# A minibinder for a putative [LysW]-aminoadipate/[LysW]-glutamate kinase

The target is a putative [LysW]-aminoadipate/[LysW]-glutamate kinase from Thermoplasmatales.

Target sequence: MQVIKIGGSLVSEILKNNDIINNFDLNGIIVHGGGNYINEFSKKFGMEQRFVTSPQGIRSRYTDKETLEFFIMVMAYINYKICHILENHGIKTVSISGINNRMAEASRKERLVIINERNRKMVIDGGYTGKINKINYDFLKNLVDSGYTPVVSPVAFSVESPLNVDADKMAANIAAALHAERLLIYTNVDGIYINGEKLSKTDIVSLKSMKIGNGMIQKVMAADIAVSSGVREVFIGNPGNIYQGTVVLNEL

Starting binder: MRRKNYEPLTSEQQKELVKNIMEAKGISRDEAVELLYEMVVYVSEQYTEREAEFLARQILLEYGMDEADAAALVDFVFSNSLEVLKEIVQ

Structure prediction before any mutation:
């Protein structure tokens, strides 16, 4: 069994040119990102996006309740677009999220430390971003065993509210819980580069010791979750060239 | 808590690290020590311990520290209290 994460840039490419999926291994459970659609639809609907800066200078979108509702709507739209394309290519799909059957349970951070415009530290409400703490995988397993491809949007269940979660971590947590053979992290780059050279194969301990480009940090965290939990390998790369990407294994 | 077999940083190596942070951020020694402590606390509150160590290491590598020194410093910082860190840097 495989879990496949389709990166946001690749989502955008698939929606523009549907037939590129003919070259992809999509056999398993699919988790998708948002691509450029969050930004595009924010502009279209006049939705103001809030950004916050960590004490270390990292800028990220702040997910308040209105942003969460918008995120859910856009992710559901993207999910249905992906399902429609897959159905046209003979793949039987089921559109779901972590909410359905409480498949992915998460808890929110209650407080977040940020730096304001005057470079002063302040504490704000943590918003509606969640940390996954449980995967109830039986529902997914039954769908796959019945011949369906689940297409999972990165929204998790909590009692008080749905929560936005990182899609790379969602895919890794699903793969870990299912004891999947592989996690395939599909992106529009052809692997992880260290000092200008592409890594073809590495163990997770060595990889975590290297200087990782900002765009790969979440993917390395996802690989760590998966291989540390018994997933045999994680592929990171372009789905059109699965022999040219980076393969991550557990510690040798 | 010891996670790896490593040699602790010498007094001189610790001072050089703090100096590098001071220069990169344009801040005093006490501010650099406090930044290291807040980096550990901030990262740990938002991430698992494994993720926090990885992110802290990536920050140090971005500041230009080599891989062995970054690993040793993260292990040292995650193993000590703020009071100990301030005392060592003096």
């Amino acid at each position: 069994m495989q879990v496949i994460k389709i990166g946001g840039s690749l989502v955008s490419e698939i929606l523009k040119n549907n037939d590129i999926i003919n070259n992809f291994d999509l056999n398993g459970i699919i988790v998708h990102g948002g691509g450029n659609y969050i930004n595009e639809f924010s502009k279209k609907f006049g939705m103001e996006q809030r950004f916050v800066t960590s004490p270390q200078g990292i800028r990220s979108r702040y997910t308040d309740k209105e942003t969460l509702e918008f995120f859910i709507m856009v992710m559901a739209y993207i999910n249905y677009k992906i399902c429609h394309i897959l159905e046209n290519h003979g793949i039987k799909t089921v559109s779901i999220s972590g909410i359905n059957n409480r498949m992915a349970e998460a808890s929110r951070k209650e407080r977040l430390v940020i730096i304001n415009e005057r470079n002063r530290k302040m504490v704000i409400d943590g918003g509606y971003t969640g940390k996954i703490n449980k995967i109830n995988y039986d529902f997914l397993k039954n769908l796959v065993d019945s011949g369906y491809t689940p297409v999972v949007s990165p929204v998790a269940f909590s009692v008080e509210s749905p929560l936005n979660v990182d899609a790379d971590k969602m895919a890794a947590n699903i793969a870990a819980a299912l004891h999947a053979e592989r996690l395939l992290i599909y992106t529009n780059v052809d692997g992880i580069y260290i000092n200008g050279e592409k890594l073809s194969k590495t163990d997770i301990v060595s990889l975590k010791s290297m200087k990782i480009g900002n765009g790969m940090i979440q993917k390395v965290m996802a690989a760590d979750i998966a291989v540390s939990s018994g997933v045999r390998e994680v592929f990171i790369g372009n789905p059109g060239n699965i022999y040219q990407g980076t393969v991550v294994l557990n510690e040798l | 808590m010891r996670r790896k077999n490593y040699e602790p940083l010498t007094s001189e190596q610790q001072k050089e690290l703090v100096k590098n942070i001071m220069e990169a951020k344009g801040i005093s020694r006490d501010e650099a020590v406090e930044l290291l402590y807040e980096m550990v606390v901030y990262v740990s509150e938002q991430y698992t311990e494994r993720e926090a160590e990885f992110l802290a290491r990536q920050i140090l590598l971005e500041y230009g520290m080599d891989e062995a020194d970054a690993a040793a410093l993260v292990d040292f910082v995650f193993s000590n209290s703020l009071e100990v860190l301030k005392e060592i840097v003096q």

Nothing here is measured: structures and outcomes alike are computed predictions.

The 90-residue binder starts out leaning on two helices. On helix 2, E38 forms a salt bridge with target K121, Y42 rests against target Q56 and V113, and Q46 meets target K109. On helix 3, F54 lies among target K208, I212, I217, V220 and M221, while Q58 hydrogen-bonds to the target backbone at M210 and I212. Binder R50, E51 and E62 pair with target D224, K169 and K211, respectively.

## Salt bridges and the face of helix 2

If E38→N and R50→Q were made together, binding would probably be compromised. Each neutral amide replaces a salt-bridging residue: E38 pairs with target K121, and R50 with target D224, besides hydrogen-bonding to target S228. The variant has no reliable docked pose. Lost charge pairing is a plausible cause, but neither mutation can be blamed alone, and both are dropped.

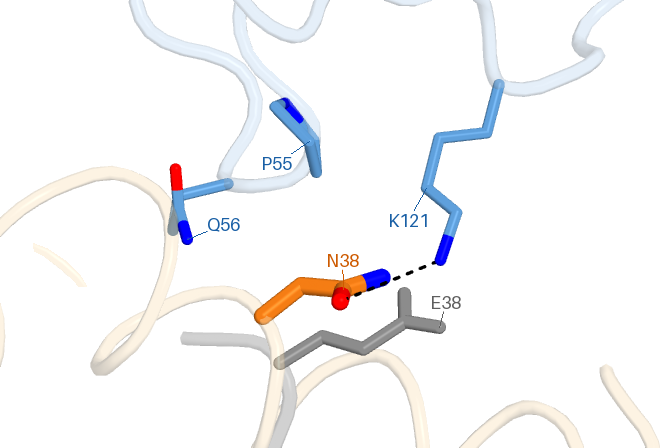
E38→N near target P55, Q56 and K121, with the old side chain gray, the new one orange and target residues blue. Here and below, any dashes link polar atoms that lie close in one sampled model; the description keeps to bonds found in a majority of the models.

The E38→Y, Y42→D double mutant honestly looks like an improvement in predicted binding. Y38 trades the salt bridge for packing on target P55 and K121, a hydrogen bond to K121 and a backbone hydrogen bond to target Q56. D42 only grazes Q56, giving up the old tyrosine's packing. Elsewhere, binder E31 pairs with target R120, L35 reaches target I115 and M39 reaches target P55. An aromatic ring may suit the proline and the lysine's hydrocarbon stem, though the mutations share the credit. This becomes the current lead.

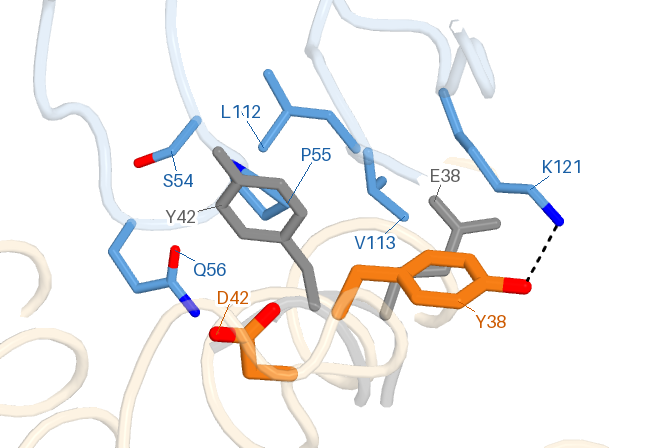
E38→Y and Y42→D beside target P55, Q56, V113 and K121.

Q46→N appears to impair predicted binding. The shorter amide keeps a backbone hydrogen bond to target K109 and adds a bond to the backbone of target V113, but stops packing on target K109 and L112. The bridge from binder E31 to target R120 also goes, as does binder S44's packing on target L112 and V113. The new bond may not repay those losses, and Q46 stays.

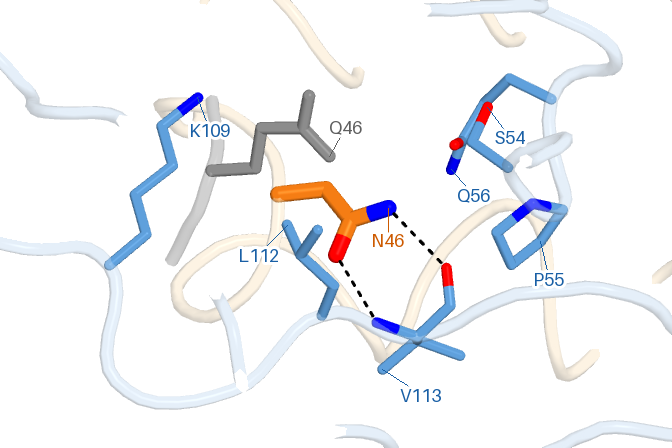
Q46→N with target K109, L112 and V113.

With E45→G included, the binder is expected to track the current lead closely. Glutamate and glycine both just brush target K109 and K131, so this side chain seems to contribute little in this pose. Binder E62 regains its bridge to target K211, but the mutation is not kept.

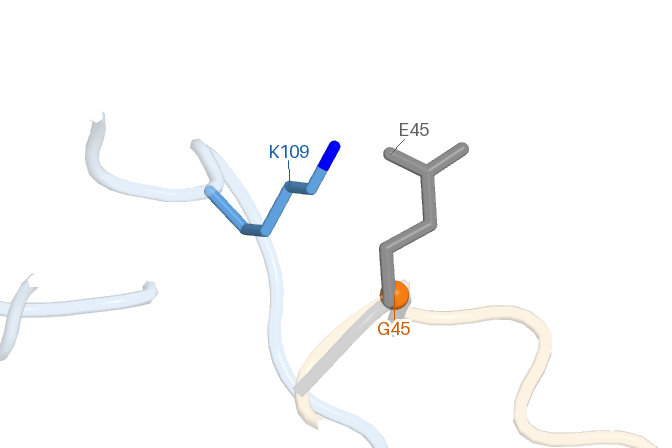
E45→G next to target K109.

## The patch around target M221

The way I see it, F54→Y is a loss for modelled binding. The ring still lies against target K208, V220 and M221 but leaves target I212. Binder Q58 also loses its packing on I212, and S44 its packing on target V113. The added hydroxyl probably fits poorly in this largely nonpolar patch, so F54 remains.

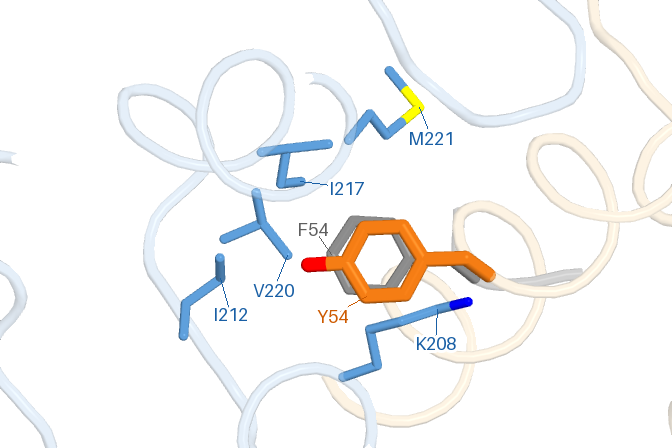
F54→Y among target K208, I212, I217, V220 and M221.

## Helices 1 and 5

It seems from the prediction that the K25→Y variant binds far less strongly than the current lead. K25, on helix 1, rests against target N119; with tyrosine there, no dependable pose emerges. A bulky, neutral ring might disturb this edge or the binder's own fold, but the modest original contact does not explain so large a drop. K25 is retained.

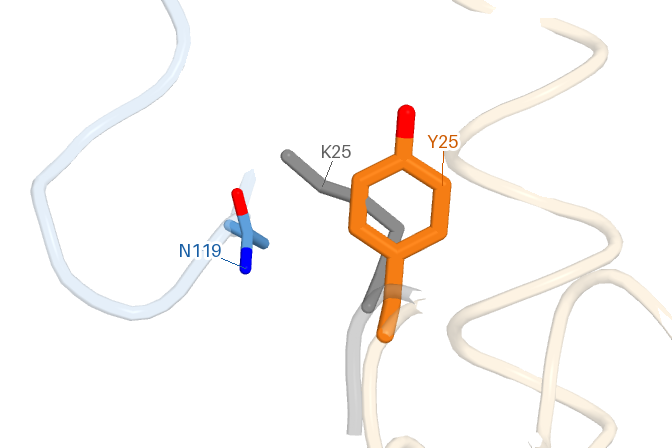
K25→Y near target N119, with the variant laid onto the earlier design's pose.

If V84→T were made, binding would probably be improved. Neither residue at this helix 5 position touches the target consistently. Threonine keeps valine's branched shape while adding a hydroxyl, and any benefit is presumably indirect, since the contacts offer no explanation. T84 joins the current lead.

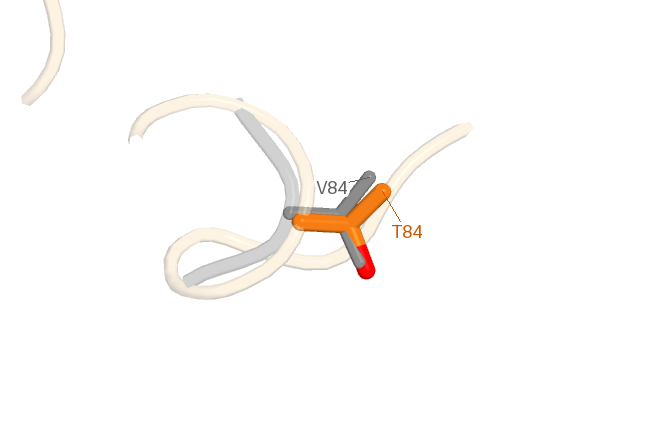
V84→T, with no target residue close enough to draw.

## The end of helix 2 and the target's 208–212 stretch

Made now alongside T84, Q46→N looks like an improvement in computed binding. Q46 has a backbone hydrogen bond to target K109 and packs on target L112, whereas N46 only skims these and target R111. Binder Y47 gains packing on target M221, and L61 on target M210, while the E31 and S44 contacts are lost as before. A shift toward the helix 3 side could explain the gain, but the opposite result earlier argues against a general preference for asparagine. N46 is carried forward.

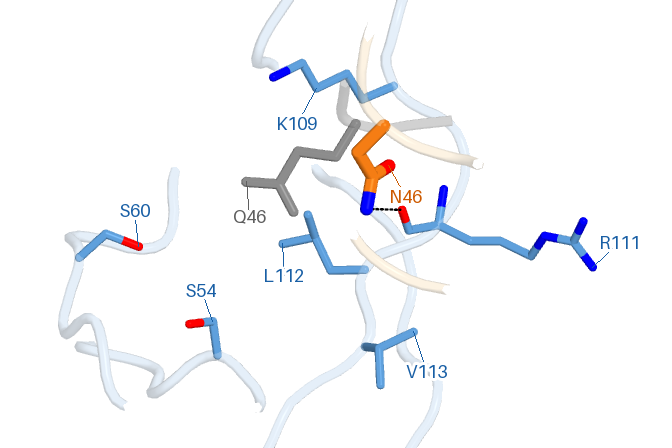
Q46→N near target K109, R111, L112 and V113.

L61→M appears to weaken binding in the model. Leucine touches target M210 and K211, while methionine keeps only K211, and binder Y47 moves from target M221 to target Q56. Binder L35 gains packing on target I115, and N46 a bond to the backbone of target V113, evidently without compensating. Branched leucine may fit this loop better than a flexible chain, and it stays.

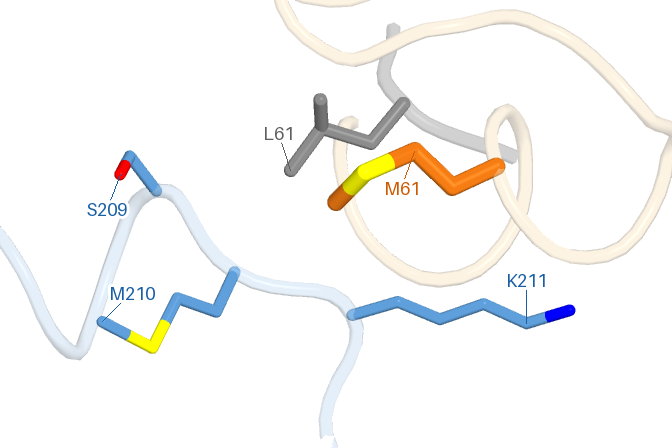
L61→M against target S209, M210 and K211.

As long as Q58→V is included, the binder is predicted to underperform the current lead. Glutamine hydrogen-bonds to the target backbone at K208, M210 and I212 and packs on target I212 and I217. Valine, short and nonpolar, cannot make those bonds and hardly reaches target Q56 and I217. Binder F54 also loses target I212 and I217, and L61 loses target K211. Q58 seems to hold its neighbors in position, and is retained.

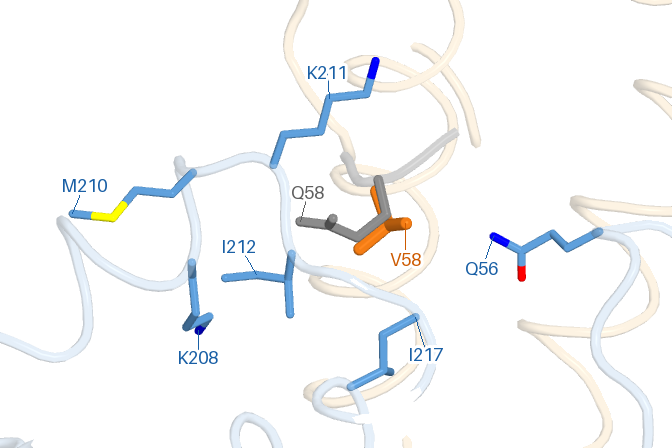
Q58→V facing target K208, M210, I212 and I217.

## The margins and the surface near target V113

As I read it, V43→A with F78→M is a gain for predicted binding. V43 only grazes target Q56, and A43 has no persistent contact. Position 78, on helix 4, has none before or after. Binder Q58 even loses its bond to the backbone of target K208, so the contacts do not account for the gain. Altered packing within the binder is one possibility. Both mutations enter the current lead.

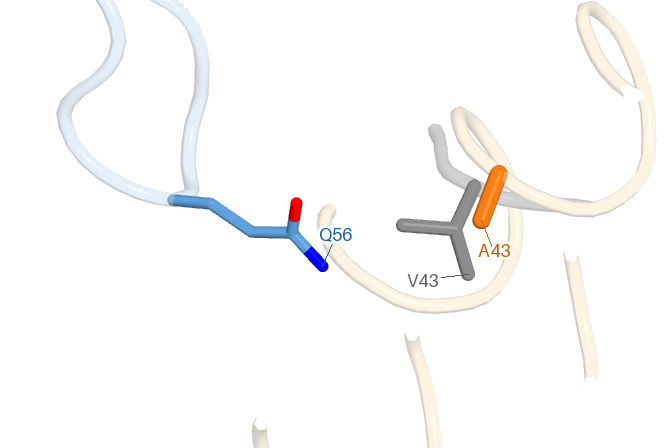
V43→A near target Q56.

The S44→V variant seems, in the model, to bind about as strongly as the current lead. Neither side chain holds a target contact in this pose, so the extra nonpolar surface apparently finds no partner. Binder Q58 recovers its bond to the backbone of target K208 without evident benefit, and S44 stays.

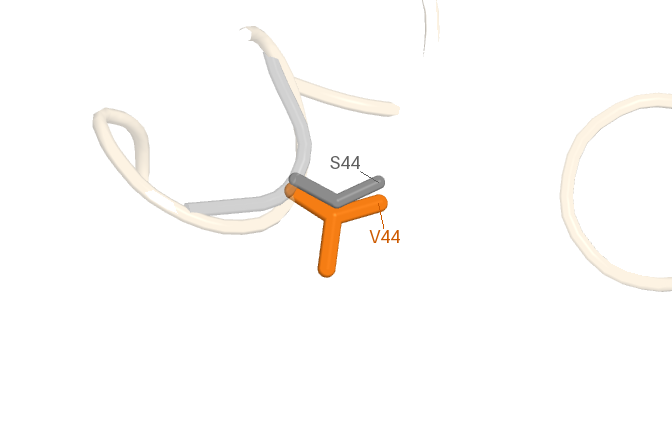
S44→V, with no target residue near enough to show.

If K4→E and Q14→R were made, binding would probably be untouched. Both change charge, in the opening loop and helix 1 respectively, but neither position engages the target steadily before or after. They are not adopted.

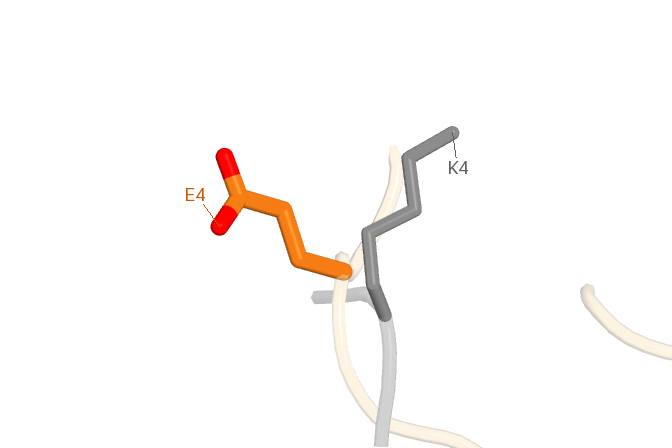
K4→E, with no target residue within drawing range.

Honestly, the Q14→I, D42→F mutant looks like a wash for predicted binding. Position 14 still makes no lasting contact. D42 packs on target V113, and phenylalanine extends this to target S54 and P55. Meanwhile, binder L35 loses target K121, E45 loses its backbone hydrogen bond to target K131, and N46 its bond to the backbone of target R111. Gains and losses may cancel, and neither mutation is kept.

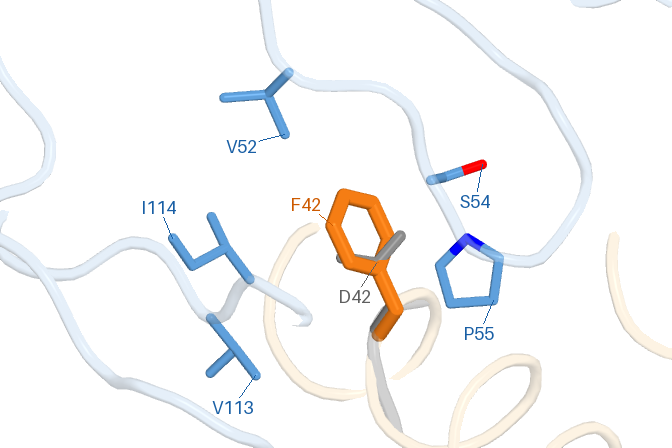
D42→F by target S54, P55 and V113, with the old binder laid onto the new pose.

## What the target wants

The best design carries E38→Y, Y42→D, V43→A, Q46→N, F78→M and V84→T. It is predicted to bind far better than the start, with a confidently modelled interface.

Final binder: MRRKNYEPLTSEQQKELVKNIMEAKGISRDEAVELLYYMVVDASENYTEREAEFLARQILLEYGMDEADAAALVDFVMSNSLETLKEIVQ

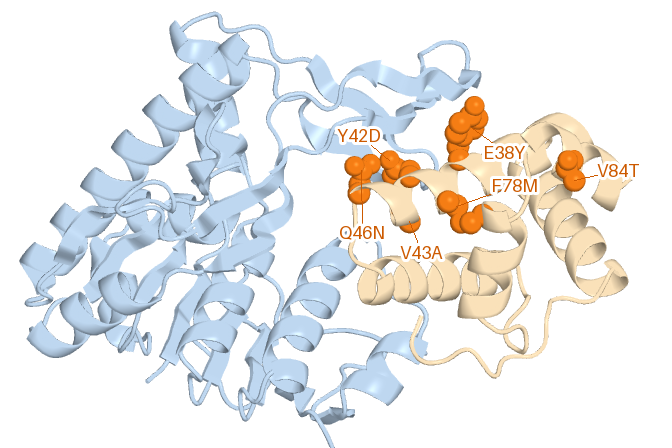
The final complex, with the target pale blue, the binder pale orange and side chains that differ from the start as orange spheres.

On helix 3, the predictions favor phenylalanine at 54 against target I212, I217, V220 and M221, glutamine at 58 to bond with the target loop's backbone, and leucine at 61 against target M210 and K211. Binder R50, E51 and E62 retain their bridges to target D224, K169 and K211, though none is tested alone.

On helix 2, they favor Y38 introduced together with D42. Binder L35, Y38 and M39 cover target P55, with the ring also reaching target V113 and K121. More bulk at 42 brings no evident gain, and the choice of amide at 46 depends on the background. T84 and the A43/M78 pair are favored for reasons the contacts leave open.

The predictions argue against a hydroxyl on the ring at 54, valine at 58, methionine at 61, neutral amides at 38 and 50 together and, most strongly, tyrosine in place of K25.